Side-chain changes in a minibinder against a Desulfobulbus YfiR family protein

The target, a YfiR family protein from Desulfobulbus: MHAKPFITALLTALFLFLGTSLSKADSPELEYKVKAAFLLNFAKFTAWPLPAENTPGPFTLCVLGTDPFGQSLDGLAEKQINGNNIEIRRTASSAAIGQCRLVFVSKSEQADLQKVLRLTAGHPIVTVSDMEGFAAAGGTIEFKNKEGRLSFIINNTKARMNGLRFSSSLLTLALEVL

The starting binder, 76 residues long: MKESKAKAELRRLLKENGEGVDKDWFEAFIDVFPDDLVEKLLNGSPEAKKELEKYFGPSIADMFIRMVKKVKEKSK

Co-folded model of the target and the binder:
């Protein structure tokens, strides 16, 4: 039984080594790639008023404020929504969002949120943000990140007031529908 | 741009056996997911649910798991 001390020391060292193993961690790139895929689906599962359907041109997706997506939106430019190409616009000016079908409102816009909501009120524009309280304030869709897990809240009352309709399949996946 | 064998197989299963809105939901995410997550989904690995729950709430994670299981079962 002279090998017991050596075996015990080896097993202890192995446990310490295994305890330092790190799985591939979540990255901000993956988070915003996932959010970008959600933006595509939010648009695909929104019904727009008929005049917007008869307007020739691309589906304009806007990022208002500091862009958290970076390259994570690049794949969307290769996709289509109802046969329309996607045009991605990045702007710092809320005055420029009137042409957008969907606007991602960055957290950088928190101080100006009420202005953004006034500019989009009564217009068929889907507003999306990961800003806490966005949906309750009158935004359309709020990403929720609870303990690193992504879900979303939909303000369907506000969407309908703005002439938007979401499919039942989208509403069923929401954490909460207001 | 060359997609992985796992992603190509999942696209094939969705095209052949996928239904309506659920198919469209999943297609938006295939390119986003890491290749090893897609492999775990196709293999029915319990690790797939754990990986999805790092990023999604239980309702969305369960939707993805159920969808892959459904389209695989139709291929029998």
């Amino acid at each position: 039984m002279h090998a017991k001390p050596f075996i015990t020391a080896l097993l202890t060292a192995l446990f310490l080594f295994l305890g330092t193993s790190l799985s591939k961690a979540d990255s901000p790139e993956l988070e915003y790639k996932v959010k970008a895929a959600f933006l595509l689906n939010f648009a695909k599962f929104t019904a727009w008023p008929l005049p917007a359907e008869n307007t020739p041109g691309p589906f304009t997706l806007c990022v208002l404020g500091t862009d958290p997506f970076g390259q994570s939106l690049d794949g969307l430019a290769e996709k289509q929504i109802n046969g329309n190409n996607i045009e991605i616009r990045r702007t710092a000016s809320s005055a420029a969002i009137g042409q957008c079908r969907l606007v991602f409102v960055s957290k950088s816009e928190q101080a100006d949120l009420q202005k953004v909501l006034r500019l989009t009120a009564g217009h068929p524009i889907v507003t999306v943000s990961d800003m806490e309280g966005f949906a309750a304030a009158g935004g359309t869709i709020e990403f929720k990140n609870k303990e690193g897990r992504l879900s979303f809240i939909i303000n369907n009352t506000k969407a309908r007031m703005n002439g938007l309709r979401f499919s039942s399949s989208l509403l069923t996946l929401a954490l909460e529908v207001l | 741009m060359k997609e992985s064998k796992a992603k190509a197989e999942l696209r094939r299963l969705l095209k052949e056996n996928g239904e309506g809105v659920d198919k469209d939901w999943f297609e938006a995410f295939i390119d986003v997911f890491p290749d090893d997550l897609v492999e775990k989904l196709l293999n029915g690995s319990p690790e797939a649910k754990k990986e999805l729950e790092k990023y999604f709430g239980p309702s969305i994670a369960d939707m993805f798991i159920r969808m892959v299981k459904k389209v695989k079962e139709k291929s029998k």

The site on the target comprised a largely hydrophobic helical surface, including Val34, Ala37, Phe38, Phe45 and Leu173, and a neighbouring strand from Arg149 to Phe152. All structures and binding outcomes here came from computation, and none was measured.

1. The first candidate put phenylalanine in place of Tyr55, in the binder's fourth helix, and predicted binding stayed about the same. Both rings packed against target Leu30, with a backbone hydrogen bond to target Leu150, so the hydroxyl seemed dispensable. The starting design remained the running best.

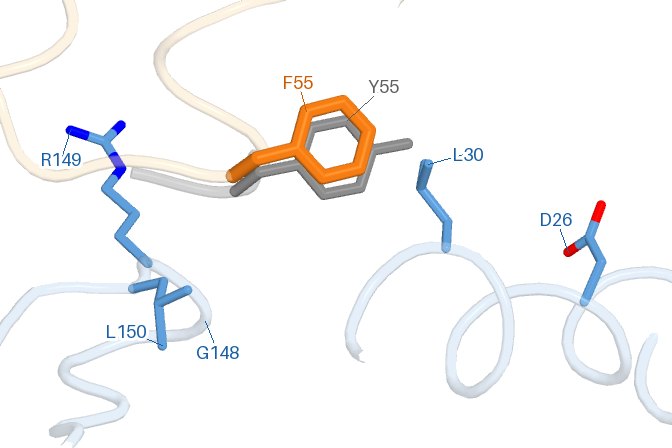
Phenylalanine in place of Tyr55 near target Leu30 and Leu150, with the old side chain gray, the new one orange and target residues blue. Only one of the repeated predictions is pictured each time, with dashes for its possible hydrogen bonds; a bond that most other predictions lack is treated as absent in the text.

2. Phenylalanine in place of Trp25, in the binder's second helix, made little difference to predicted binding. The smaller ring lost target Leu170 but still reached Phe38, Asn41, Phe45 and Leu173, apparently enough of this broad patch. Tryptophan stayed.

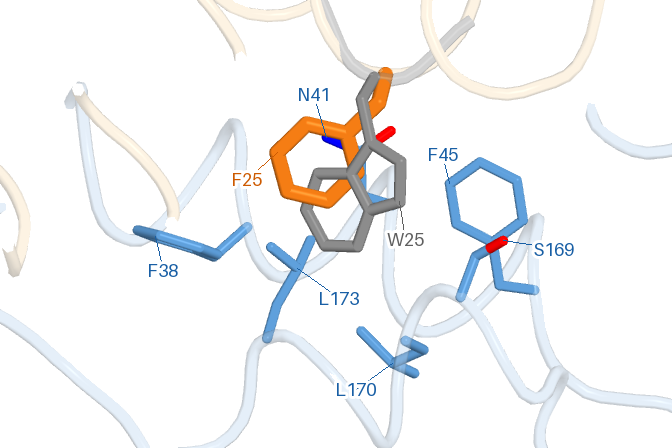
Phenylalanine in place of Trp25, among target Phe38, Asn41, Phe45, Leu170 and Leu173.

3. Arginine in place of Lys54, with tyrosine in place of the loop residue Phe56, was predicted to diminish binding. Position 54 only grazed the target either way. Tyr56 kept target Val34 but lost Phe38, while binder Gly57 lost its backbone bond to target Leu150 and binder Ile60 lost target Phe152. A hydroxyl may have suited this greasy spot poorly, though the changes were not separated.

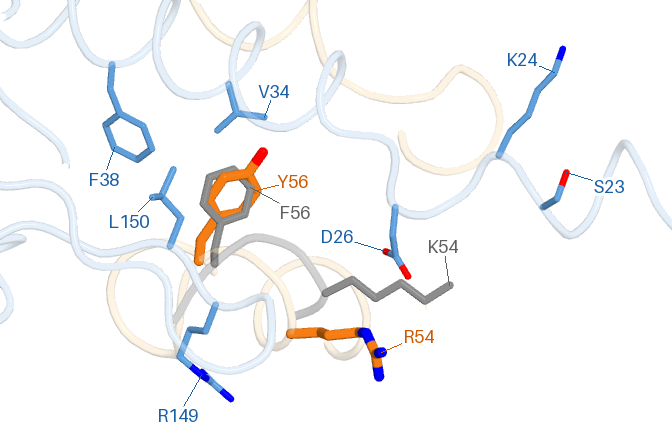
Arginine in place of Lys54 and tyrosine in place of Phe56, near target Asp26, Val34 and Phe38.

4. With aspartate in place of Glu53 and tyrosine in place of Pro58, predicted binding held roughly level. Asp53 preserved a backbone hydrogen bond to target Arg149, and Tyr58 added packing and a hydrogen bond to that arginine. The extra contacts brought no evident benefit, and neither change was kept.

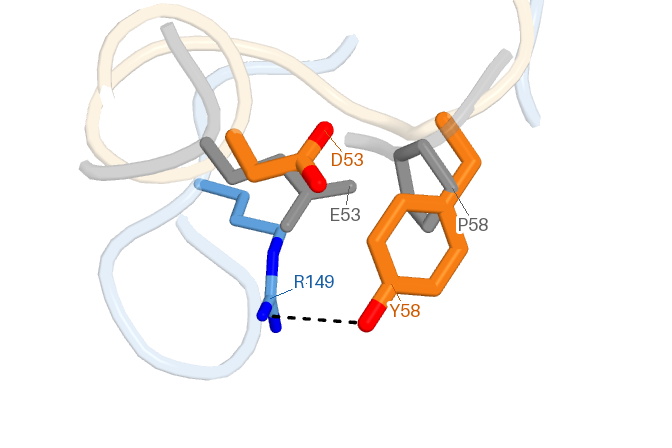
Aspartate in place of Glu53 and tyrosine in place of Pro58, beside target Arg149.

5. Glutamate in place of Val32 and leucine in place of Met63 were together predicted to diminish binding. Valine had rested on target Lys33 and Val34, and methionine on target Leu173, but this candidate could not be placed reliably. A charge at a hydrophobic contact was one plausible cause.

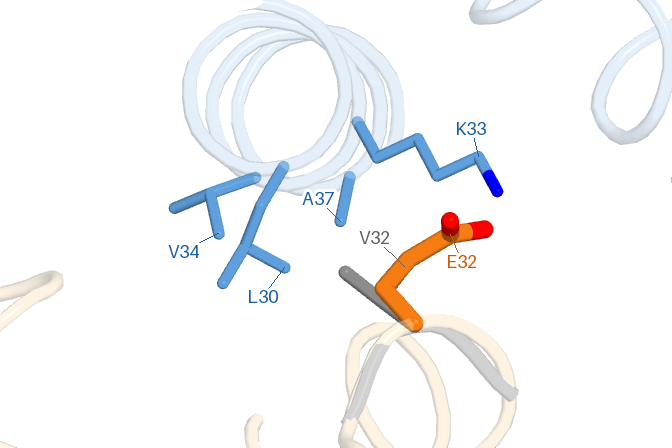
Glutamate in place of Val32, laid onto the earlier design's pose near target Lys33 and Val34.

6. Next came tyrosine in place of Glu53 and leucine in place of Tyr55, a pair predicted to boost binding. Tyr53 only brushed target Arg149, where glutamate had made a backbone bond. Leu55 gave up target Leu30 but kept its bond to target Leu150, while binder Gly57 lost its own. These contacts did not explain the gain. The candidate became the running best.

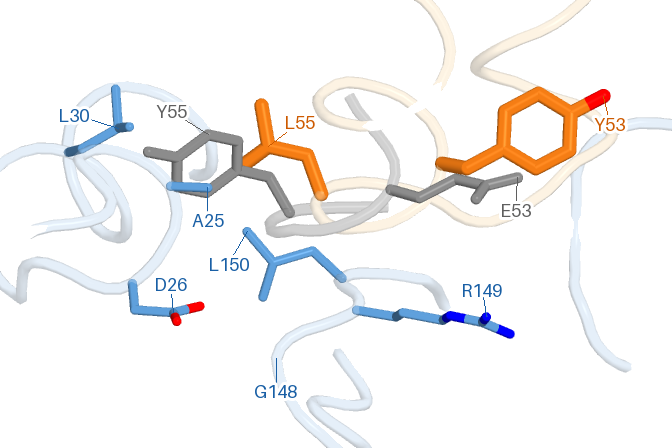
Tyrosine in place of Glu53 and leucine in place of Tyr55, near target Leu30, Arg149 and Leu150.

7. Tyrosine in place of Phe29, in the binder's second helix, was predicted to diminish binding. Phenylalanine had packed on target Val34, Ala37 and Phe38, and tyrosine kept only the last two. The sole chemical difference was a hydroxyl, which this nonpolar surface probably accommodated badly.

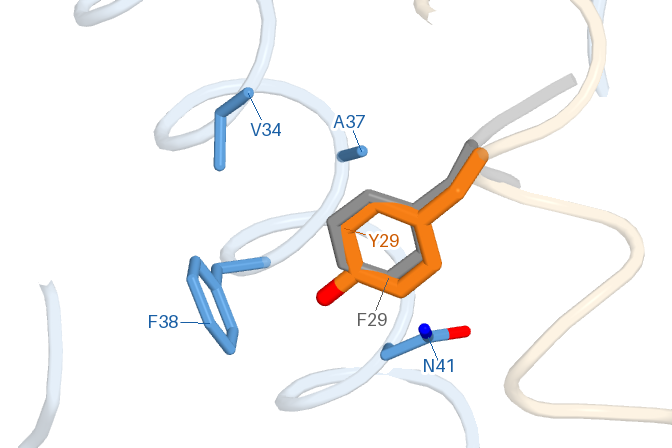
Tyrosine in place of Phe29, against target Val34, Ala37 and Phe38.

8. Serine in place of Val32, plus threonine in place of Pro34, was predicted to diminish binding sharply. Ser32 lost target Lys33 and Val34 and merely skimmed Ala37. In the following binder loop, proline had packed on target Lys24 and Leu30, whereas threonine made no lasting contact. Either loss of nonpolar packing could have been responsible.

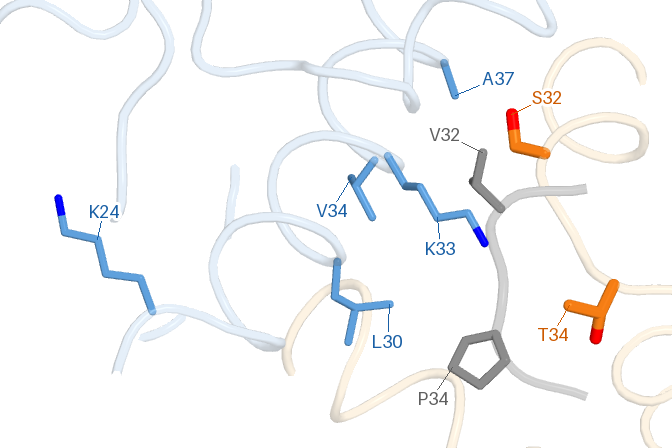
Serine in place of Val32 and threonine in place of Pro34, near target Lys24, Leu30, Lys33 and Val34.

9. For threonine in place of Lys54 with glutamine in place of Leu55, the prediction was diminished binding. In the running best, Lys54 formed a salt bridge with target Asp26, which neutral threonine could not replace. Gln55 retained the backbone bond to target Leu150. Farther off, binder Trp25 lost its bond to target Asn41 and binder Phe29 left target Ala37 and Phe38, suggesting a wider shift.

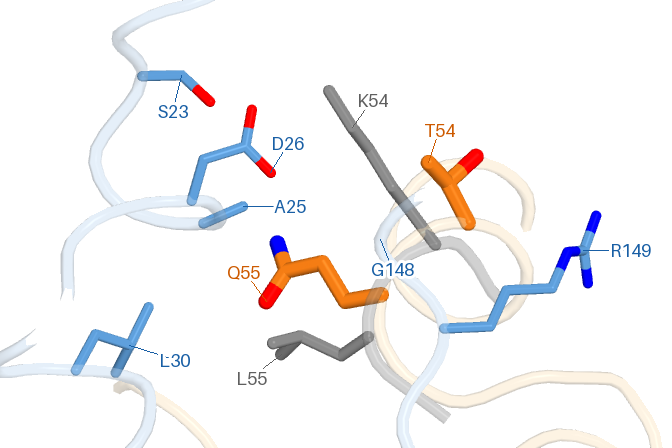
Threonine in place of Lys54 and glutamine in place of Leu55, near target Asp26, Leu30 and Arg149.

10. Lysine in place of Phe29 was predicted to diminish binding greatly. No dependable pose emerged once the ring on target Val34, Ala37 and Phe38 was gone. Trading aromatic packing for a charge on that surface was probably costly.

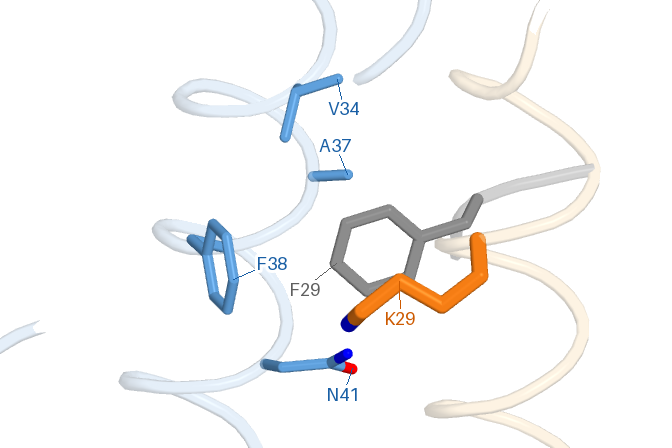
Lysine in place of Phe29, laid onto the earlier design's pose beside target Val34, Ala37 and Phe38.

11. Alanine in place of Ile60, in the binder's fifth helix, diminished predicted binding. Isoleucine had packed against target Phe38 and Leu173, while alanine scarcely reached Leu173. Being nonpolar was apparently insufficient without the bulk to fill this space.

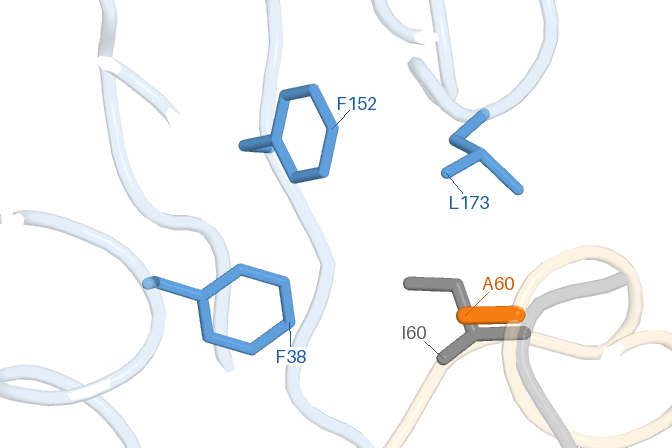
Alanine in place of Ile60, near target Phe38, Phe152 and Leu173.

12. This candidate combined alanine in place of Phe29 with glutamine in place of Leu55, and was predicted to diminish binding severely. Its pose was too uncertain to assign contacts. Gln55 had still allowed a pose in candidate 9, so suspicion fell mainly on removing the ring from target Val34, Ala37 and Phe38.

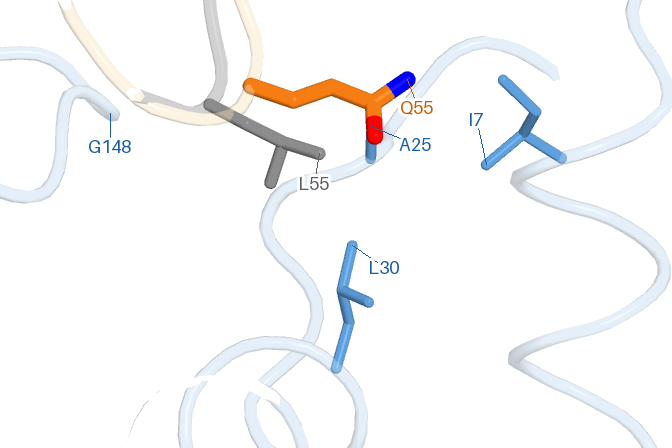
Glutamine in place of Leu55, near target Ala25, Leu30 and Gly148.

13. Leucine in place of Ala28, alongside asparagine in place of Lys54, was predicted to diminish binding. Leu28 packed on target Ala37, which alanine had only grazed, and binder Phe56 gained target Leu150. However, the salt bridge to target Asp26 disappeared, and binder Trp25 lost target Leu170 and its bond to Asn41. Crowding, the missing charge or both might have contributed.

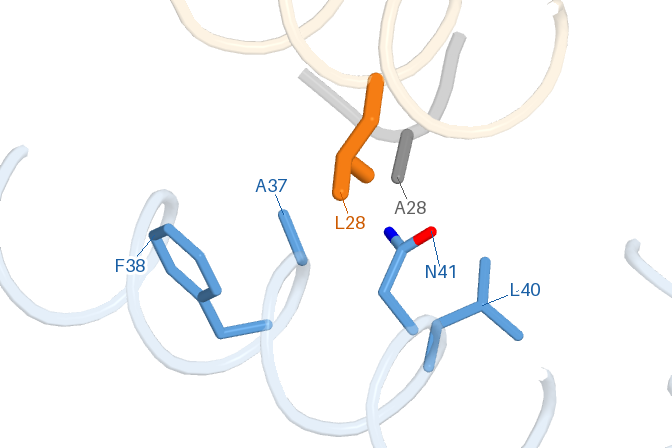
Leucine in place of Ala28, near target Ala37, Leu40 and Asn41.

14. Arginine in place of Lys54, this time alone, left predicted binding essentially unchanged. The salt bridge to target Asp26 survived, suggesting that either positive side chain served. This also pointed toward Tyr56 as the problem in candidate 3, although the background differed. Lysine stayed.

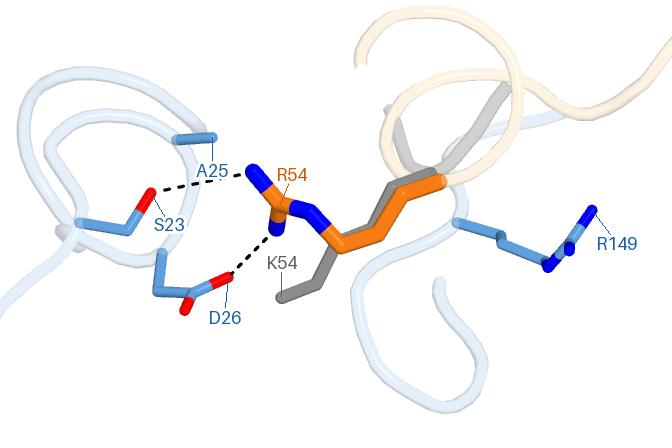
Arginine in place of Lys54, beside target Asp26.

15. Lysine in place of both Ser59 and Glu73, in the binder's fifth helix, was predicted to boost binding. Serine had hardly reached target Leu173, whereas the longer Lys59 hydrogen-bonded to the backbone of target Ala174. Position 73 had no persistent contact before or after. Lys59 was thus the likelier contributor, though it was not tested alone. Both changes entered the running best.

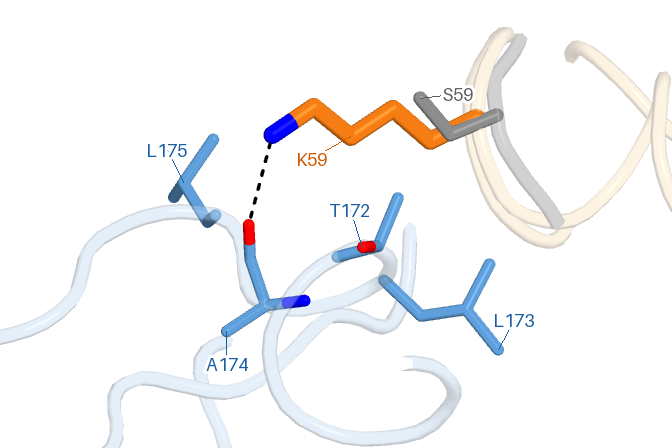
Lysine in place of Ser59, near target Leu173 and Ala174.

16. Aspartate in place of the loop residue Gly57 boosted predicted binding. Glycine had been only skimming target Arg149, but aspartate packed on target Ser151 and restored the backbone bond to Leu150. Being less flexible than glycine, it may have steadied the loop against the strand. This candidate became the running best.

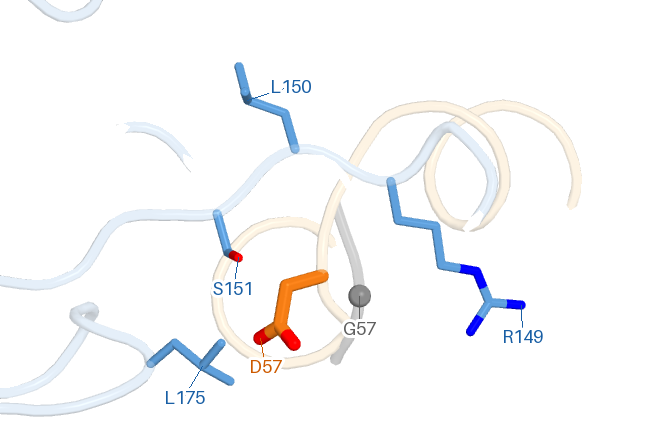
Aspartate in place of Gly57, along target Arg149, Leu150 and Ser151.

The best design overall was candidate 16: MKESKAKAELRRLLKENGEGVDKDWFEAFIDVFPDDLVEKLLNGSPEAKKELYKLFDPKIADMFIRMVKKVKKKSK

It carried Tyr53, Leu55, Asp57, Lys59 and Lys73. Its interface was modelled with confidence, and it was predicted to bind far better than the starting design.

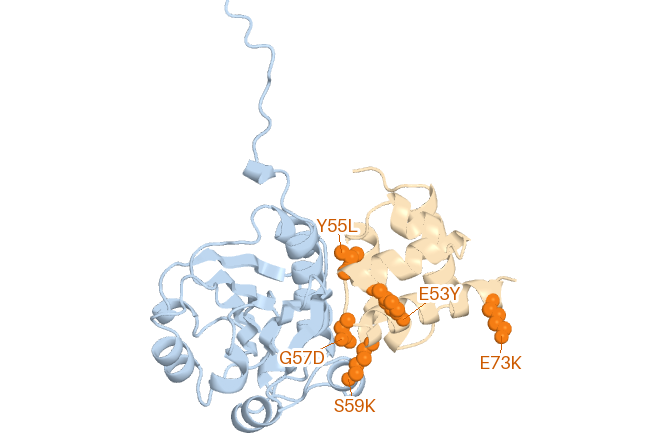
The final complex, with the target pale blue, the binder pale orange and side chains that differ from the start as orange spheres.

For this target, the predictions favored a hydrophobic core around its Phe38: phenylalanine at binder positions 29 and 56, tryptophan or phenylalanine at 25, and the bulk of isoleucine at 60. Val32 and Pro34 seemed worth keeping, although they were changed only in pairs. At the rim, the predictions favored backbone bonds from binder Leu55 and Asp57 to target Leu150, Tyr53 as introduced with Leu55, a lysine at 59 reaching target Ala174, and probably a positive residue at 54 near target Asp26. They argued against adding hydroxyls or charges to the core, or shrinking its side chains to alanine.